Q: The target is a DUF4259 domain-containing protein from Corynebacterium: MSGWEAEVFEVESNIDLLDELADLDSESIVEEVSDLVRIAAEQGAQAEEQDNAQLAATLLAIWAGAPFSDRELAQDYPFILGLRGRGEEDIREIAAGLLEQVESDEDLDAYIEALS

The starting binder is a nanobody, numbered sequentially along its chain: QVQLVESGGGLVQAGGSLRLSCAASGYTFNIVIVGWYRQAPGKERELVAGIAIENGKTYYADSVKGRFTISRDNAKNTVYLQMNSLKPEDTAVYYCAADVDGEVLEEYWGQGTQVTVSS

Co-folded model of the target and the binder:
């Protein structure tokens, strides 16, 4: 598990978001994830909203080809890997911008690169 | 290395049934998830159904719930997609894909099998 993967997926509010997404169909999941990124970029985000926007941008990166290693999460939340290829180009660019602003000791280059 | 081979596709009338098979070979003990995807001409590939190999948890797209059933036979390293009450909009190339545990979860794809549902 990469350092960023562990950091973003282990936040309690992000586990709550994964549970909420799991109740949606594939089109709604992509739409909700895209909306979280778009809203955070337009209005800013703090606290749990910032956590959720960072998870959403990371999911878009994974769908764009970024690595993922957590087998338990992959089994519990099949949309993490099952929606590879999804995500519009404009949303990917916004997601990359959000990840570039993340203050973390971990290296996010693989995620940002996948979104470009 | 994991190899996946789909079979069972074909031409069927609306309301009919087909059973697709995804046979895995190679380093199959590390397979974590097997999913069925489909792609119709001019559309994005979409997840249809998936199954987690260790715990048997299954997942379905809303468009197929109640009509399609994913199942596994671990002794044969094969995953099945039973497709009932088929509609013309189910027409697509169907692919199986596996997520295999390694340094990261690596994705392996079959070559696809055509399903055509005539009205």
């Amino acid at each position: 598990m990469s350092g960023w993967e562990a950091e973003v997926f282990e936040v309690e509010s992000n586990i709550d978001l994964l549970d909420e997404l799991a109740d949606l169909d594939s089109e709604s999941i992509v739409e909700e994830v895209s909306d979280l990124v778009r809203i955070a970029a337009e209005q800013g985000a703090q606290a749990e909203e910032q956590d959720n926007a960072q998870l959403a941008a990371t999911l878009l990166a994974i769908w764009a080809g970024a690595p993922f290693s957590d087998r338990e999460l992959a089994q519990d939340y099949p949309f993490i890997l099952g929606l590879r290829g999804r995500g519009e180009e404009d949303i990917r660019e916004i997601a990359a911008g959000l990840l570039e602003q993340v203050e973390s000791d971990e290296d996010l280059d693989a995620y940002i690169e996948a979104l470009s | 290395q994991v190899q996946l081979v789909e079979s069972g596709g074909g031409l069927v009338q609306a309301g009919g049934s087909l059973r697709l098979s995804c046979a895995a070979s190679g380093y199959t003990f590390n397979i974590v998830i097997v999913g069925w995807y489909r792609q119709a001409p001019g559309k994005e590939r979409e997840l249809v159904a998936g199954i987690a190999i260790e715990n048997g948890k299954t997942y379905y797209a809303d468009s197929v719930k109640g009509r399609f059933t994913i199942s596994r036979d671990n002794a044969k390293n094969t995953v099945y997609l039973q497709m009932n009450s088929l509609k013309p909009e189910d027409t697509a190339v169907y692919y199986c894909a596996a997520d295999v545990d390694g340094e990261v979860l690596e994705e392996y794809w079959g070559q696809g099998t055509q399903v055509t549902v005539s009205s």

How does it sit?

A: All structures here are models, so every effect on binding is computed rather than measured. The binder's Val32 and Ile33 in CDR1 and Ala52 in CDR2 gather around the target's Gln75. Its Glu54 and Asp101 form salt bridges with target Arg71, and its Asp99 and Glu107 with target Arg84. In CDR3, Leu105 makes a backbone hydrogen bond with target Phe68.

Q: Do threonine in place of Ile33 and asparagine in place of Leu105 strengthen binding?

A: No, predicted binding weakens greatly. Thr33 leaves the target's Ala74 and Gln75 for Pro78. Asn105 hydrogen-bonds to the backbone of target Ala66, giving up the Phe68 bond and the packing against Phe68, Ser69 and Leu81. Losing hydrophobic contact may explain it, but either mutation could be responsible.

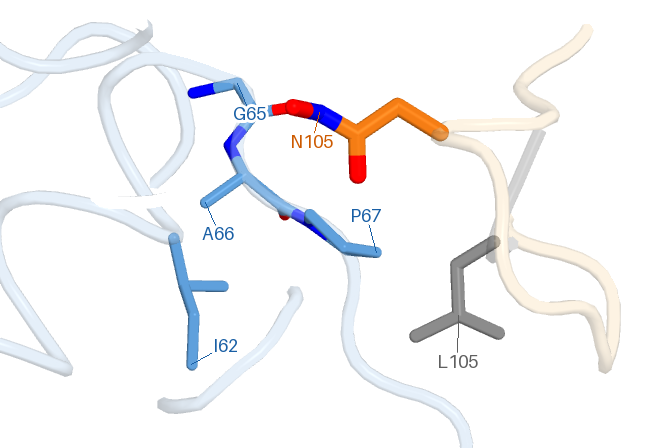
Asparagine (orange) in place of Leu105 (gray, overlaid from the old binder), near target Ala66 and Pro67 (blue). In every panel, a dashed line is a polar contact in that particular model; some don't hold up in repeat predictions, and the text doesn't count them.

Q: True or false: with glycine in place of Val32 and phenylalanine in place of Leu105, the binder no longer binds as well as the current lead.

A: True, it is predicted to bind far less well. Phe105 adds contacts with the target's Arg71 and Ala74, but glycine, having no side chain, loses valine's packing against Arg71 and Gln75. The binder's Glu54 also loses its bonds to those two residues.

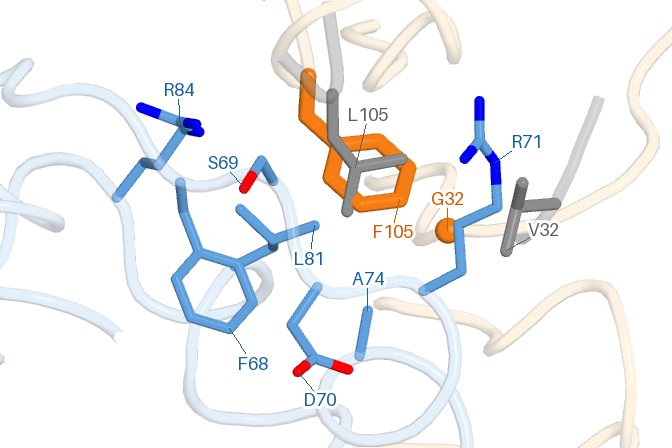
Glycine in place of Val32 and phenylalanine in place of Leu105, with target Phe68, Arg71 and Leu81.

Q: Would you keep or drop phenylalanine in place of Leu105 on its own?

A: Either way; predicted binding hardly shifts, and the starting design remains the current lead. The ring preserves leucine's contacts and reaches the target's Arg71 and Ala74 without evident benefit. That points to glycine as the previous candidate's problem.

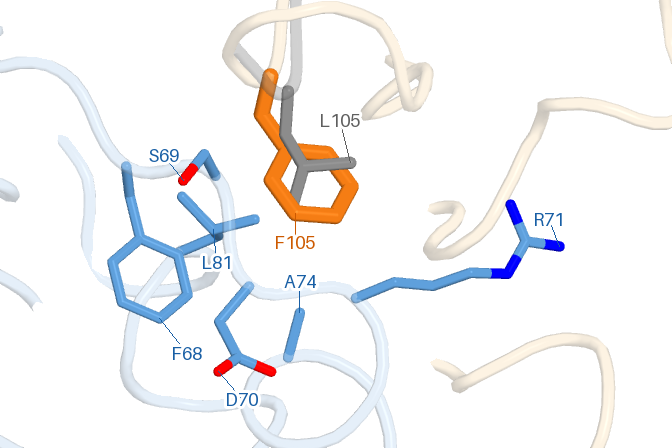
Phenylalanine in place of Leu105, with target Phe68, Arg71, Ala74 and Leu81.

Q: With tyrosine in place of Val32, would binding suffer?

A: Yes, severely, according to the prediction, which finds no reliable binding position. The space valine fills against the target's Arg71 and Gln75 is probably too tight for an aromatic ring.

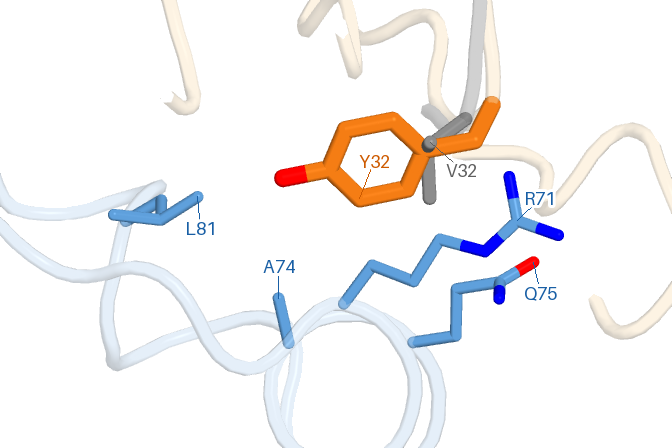
Tyrosine in place of Val32, with target Arg71, Ala74 and Gln75.

Q: Would isoleucine in place of Val32 compromise the binder's hold?

A: Unlikely; the modelled hold stays about the same, so valine remains. Isoleucine touches the same target residues, Arg71 and Gln75. Both side chains are hydrophobic and branch near the backbone, a shape that seems to suit this spot.

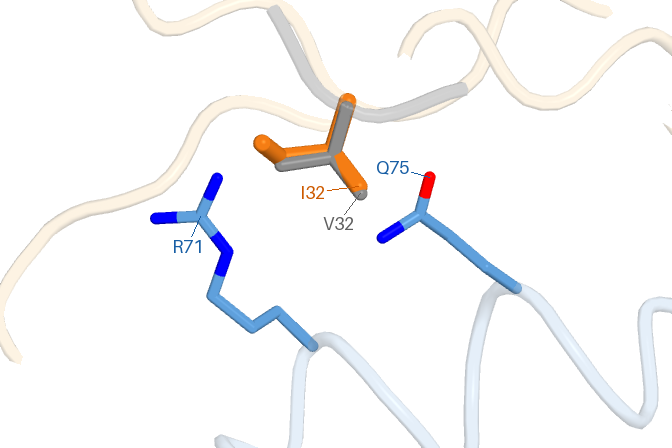
Isoleucine in place of Val32, with target Arg71 and Gln75.

Q: Does valine in place of Ala52 bring stronger binding?

A: Yes, stronger binding is predicted, and this candidate becomes the current lead. Both residues rest against the target's Gln75, but valine's extra methyl groups plausibly fill space that alanine leaves open.

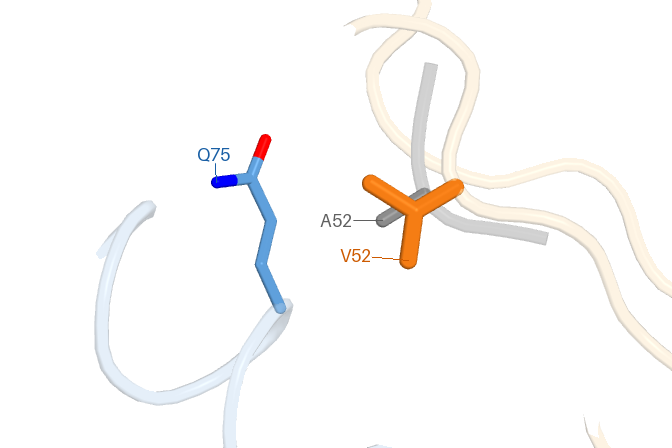
Valine in place of Ala52, with target Gln75.

Q: True or false: tryptophan in place of Ile33 leaves the binder behind the current lead.

A: True, far behind in predicted binding, with no trustworthy arrangement of the complex. In the current lead, Ile33 sits against the target's small Ala74, where tryptophan's double ring probably cannot fit.

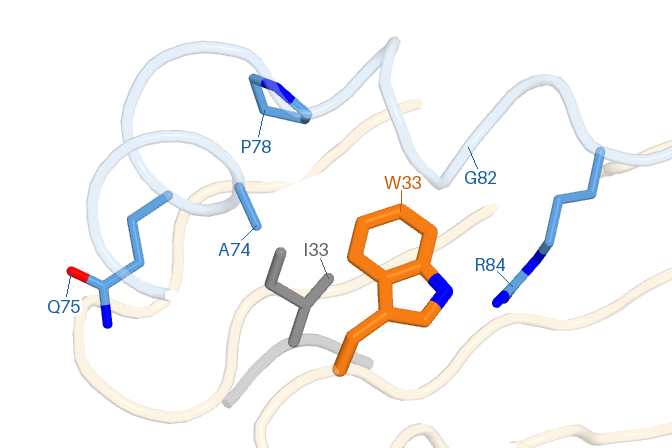
Tryptophan in place of Ile33, with target Ala74, Gln75 and Pro78.

Q: Keep or drop methionine in place of Val32 together with serine in place of Asp101?

A: Drop it; computed binding suffers badly. Met32 still meets the target's Arg71 and Gln75, while short, neutral Ser101 forfeits the salt bridge and only grazes Arg71. The missing charge is a plausible cause, though unbranched methionine may contribute.

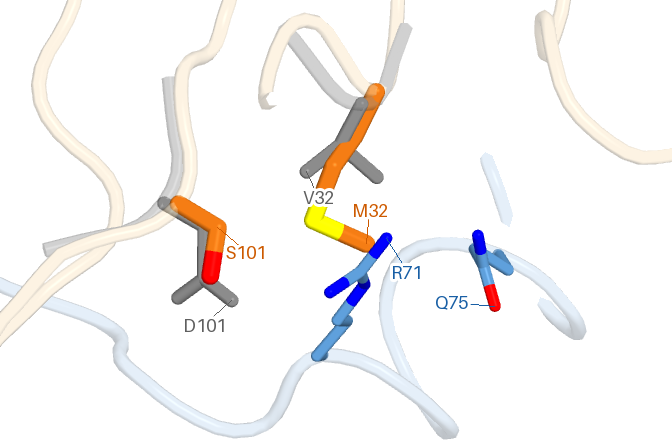
Methionine in place of Val32 and serine in place of Asp101, with target Arg71 and Gln75.

Q: If threonine stood in place of Glu103, would binding suffer?

A: No, it is expected to hold steady, and the current lead stands. This CDR3 glutamate only brushes the target's Met1 and Ser69, and threonine only brushes Ser69. An acid with no salt bridge seems dispensable here.

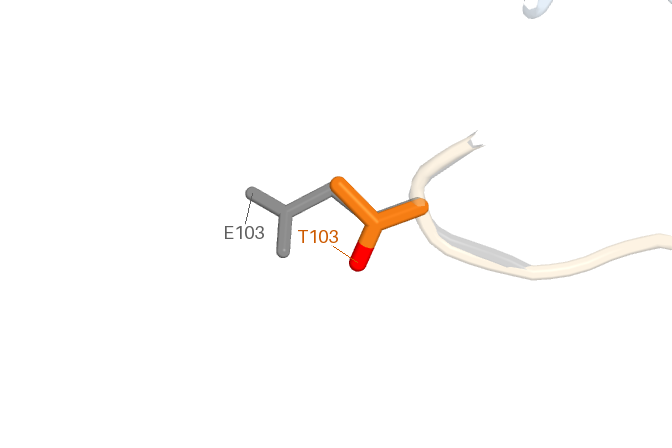
Threonine in place of Glu103, with no target residue close enough to draw.

Q: Would isoleucine in place of Val52 loosen the hold?

A: Unlikely; the predicted hold is much the same, so valine stays. Isoleucine also leans on the target's Gln75, and small contacts appear elsewhere, but valine apparently fills the useful space already.

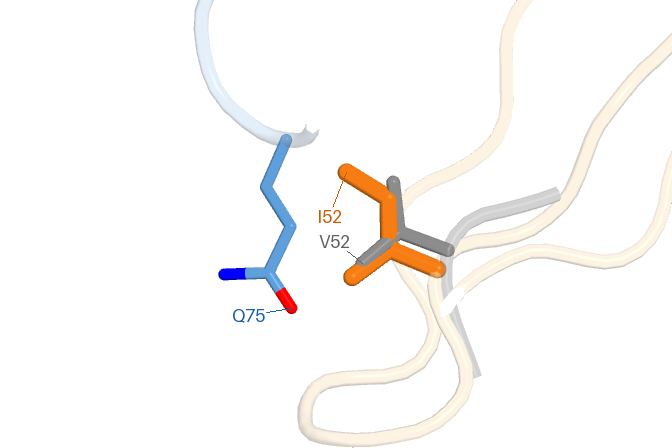
Isoleucine in place of Val52, with target Gln75.

Q: Do threonine in place of Val32 and lysine in place of Ile33 improve binding?

A: No, predicted binding falls sharply, and the model cannot place the binder with confidence. Threonine brings a hydroxyl to a hydrophobic position, while lysine brings positive charge beside the target's Ala74, near Arg71. Either could disturb the fit.

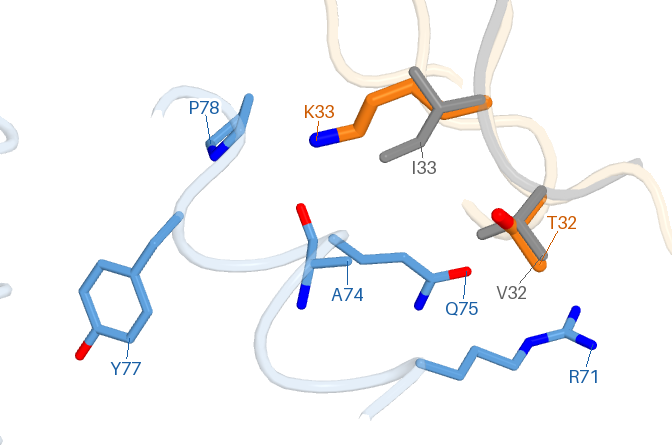
Threonine in place of Val32 and lysine in place of Ile33, laid onto the earlier pose, with target Arg71, Ala74 and Gln75.

Q: True or false: glutamate in place of Asp99 weakens binding.

A: False; it is predicted to bind better and becomes the current lead. Both acids touch the target's Leu81 and pair with Arg84, while binder Leu105 loses contact with target Ser69. Longer reach might ease the salt bridge, but the contacts don't explain the gain.

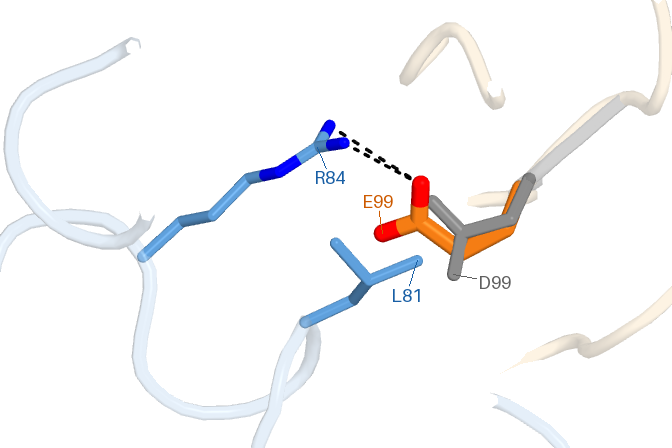
Glutamate in place of Asp99, with target Leu81 and Arg84.

Q: Would you keep glutamate in place of Asp101 combined with phenylalanine in place of Leu105?

A: Keep it; modelled binding improves, making this the current lead. Glu101 preserves the salt bridge to the target's Arg71. Phe105 retains the Phe68 backbone bond, gives up one to Arg84, and extends its packing to Ser69, Arg71 and Ala74. Phenylalanine alone makes little difference in the starting design, but glutamate is untested alone, so the credit stays with the pair.

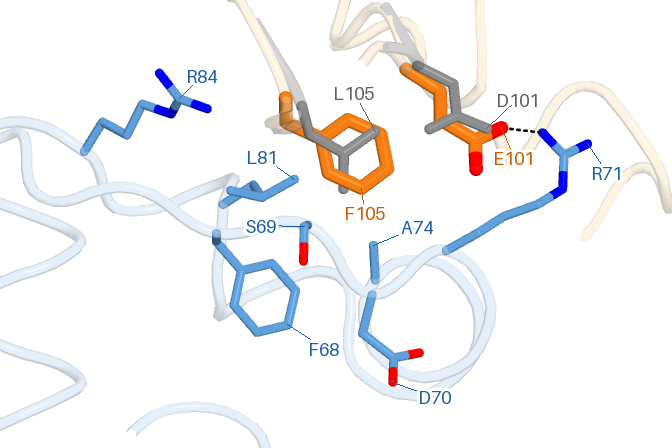
Glutamate in place of Asp101 and phenylalanine in place of Leu105, with target Phe68, Arg71, Ala74 and Leu81.

Q: If aspartate returned in place of Glu99, would binding suffer?

A: No, predicted binding holds about level, and Glu99 is retained. Aspartate makes the same contacts with the target's Leu81 and Arg84. Glutamate's earlier advantage may therefore depend on the surrounding CDR3 residues.

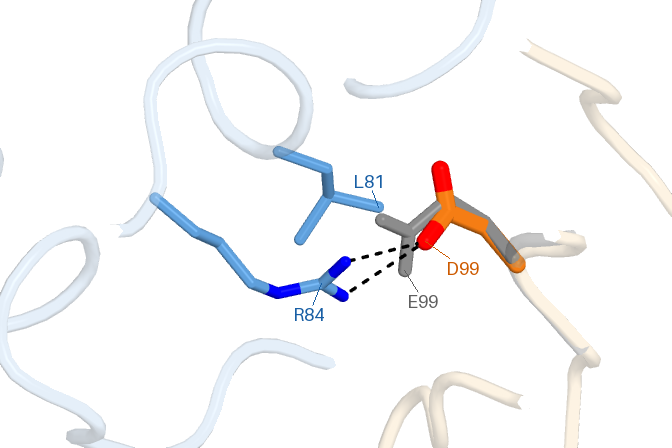
Aspartate in place of Glu99, with target Leu81 and Arg84.

Q: Would glutamate in place of Ile33 and aspartate in place of Glu107 compromise the hold?

A: Yes, the expected loss is large, and no dependable pose emerges. Glu33 puts a charge where isoleucine packs against the target's Ala74, and the shorter Asp107 may struggle to reach target Arg84. Their effects cannot be separated.

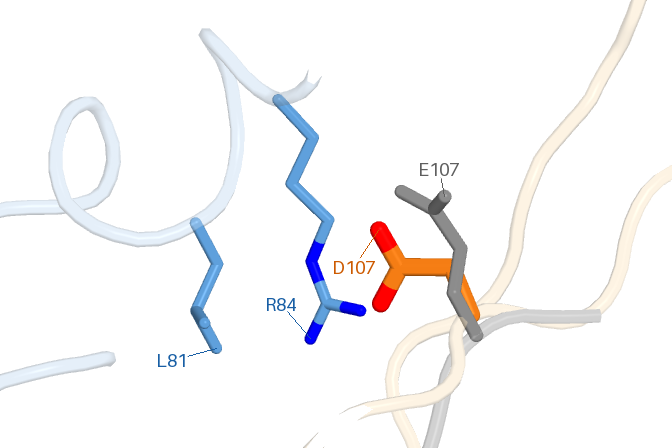
Aspartate in place of Glu107, laid onto the earlier pose, with target Leu81 and Arg84.

Q: Do leucine in place of Ile33 and valine in place of Phe105 give stronger binding?

A: No, computed binding is much weaker, and the binder's placement becomes uncertain. Leucine branches differently from the isoleucine against the target's Ala74, and valine is probably too short to span target Phe68, Arg71 and Leu81. Staying hydrophobic is apparently not enough for at least one of these positions.

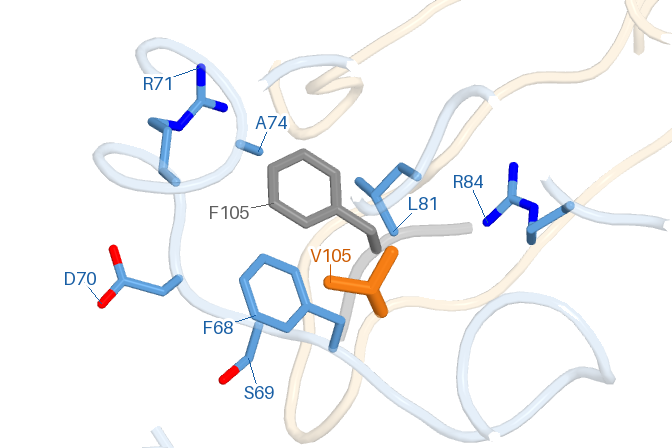
Valine in place of Phe105, with target Phe68, Arg71, Ala74 and Leu81.

Q: True or false: lysine in place of Ile33 with leucine in place of Tyr59 binds less well than the current lead.

A: True, far less well in the prediction, which offers no convincing complex. Leucine removes the CDR2 aromatic ring lying against the target's Pro78, and lysine again puts charge beside target Ala74. Lysine is a recurring suspect, but is never tested alone.

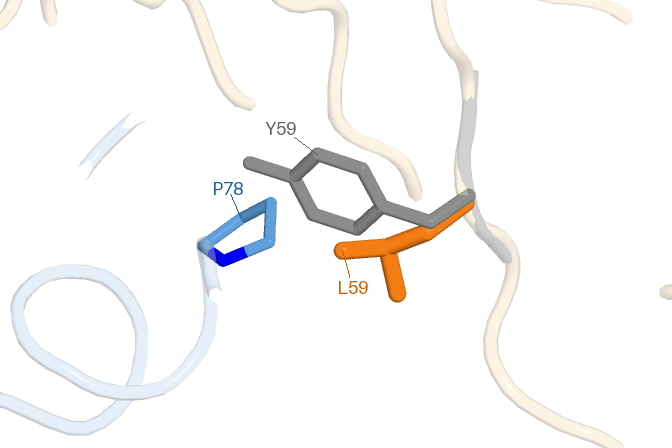
Leucine in place of Tyr59, laid onto the earlier pose, with target Pro78.

Q: Keep or drop arginine in place of Tyr59 with isoleucine in place of Glu107?

A: Drop it; predicted binding suffers greatly. Arg59 still touches the target's Pro78 and bonds to the Asp76 backbone, while binder Lys57 loses its own bond there. Ile107 cannot form the salt bridge with target Arg84 and scarcely reaches it. Both mutations also make the binder more positive, which may suit this arginine-bearing patch poorly.

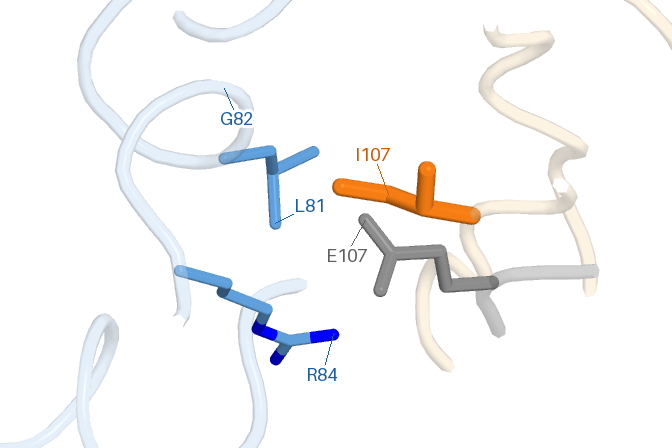
Isoleucine in place of Glu107, with target Leu81, Gly82 and Arg84.

Q: With tryptophan in place of Lys57 and aspartate in place of Glu99, would binding suffer?

A: Yes, predicted binding plainly drops. Trp57 trades lysine's hydrogen bond to the backbone of target Asp76 for packing against Pro78. Asp99 keeps its contacts and makes little difference alone, so the change at 57 is the likely cause.

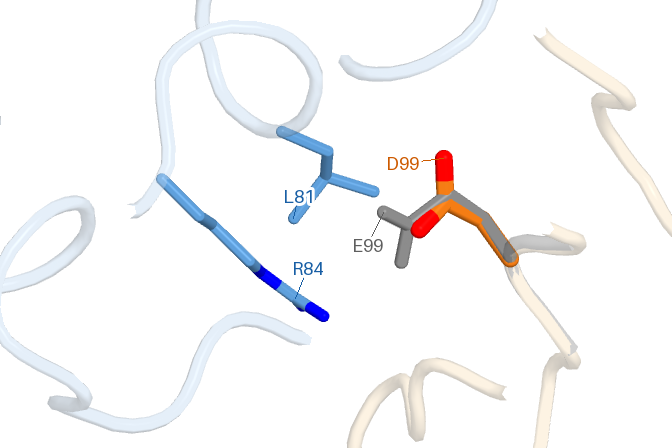
Aspartate in place of Glu99, with target Leu81 and Arg84.

Q: Which design is best overall?

A: The one carrying Val52, Glu99, Glu101 and Phe105, which has a confidently modelled interface and is predicted to bind far better than the start: QVQLVESGGGLVQAGGSLRLSCAASGYTFNIVIVGWYRQAPGKERELVAGIVIENGKTYYADSVKGRFTISRDNAKNTVYLQMNSLKPEDTAVYYCAAEVEGEVFEEYWGQGTQVTVSS

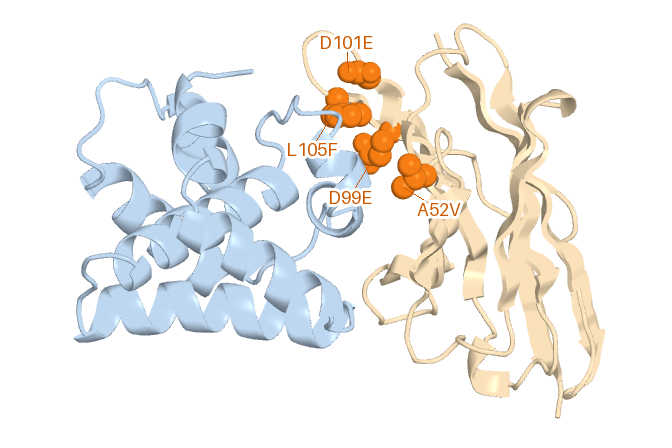
The whole final complex, target in pale blue and binder in pale orange, with side chains that differ from the start as orange spheres.

Q: What does this target want from a binder?

A: The predictions favor compact, branched hydrophobic residues around the target's Ala74 and Gln75: valine or isoleucine at binder positions 32 and 52, and isoleucine at 33. They favor acids facing the target's arginines, with Glu54 and Glu101 at Arg71, and Glu107 plus either acid at 99 at Arg84. Binder position 105 suits a large hydrophobic residue, best phenylalanine alongside Glu101, with its backbone bonded to target Phe68. The binder's Lys57 and Tyr59 are worth retaining against target Asp76 and Pro78, while position 103 seems less important.

The predictions argue against aromatic bulk at 32 or 33, glycine at 32 and tryptophan at 57. On the weaker evidence of paired mutations, they also discourage polar or charged residues at 33, small ones at 105, and removing the acids at 101 or 107.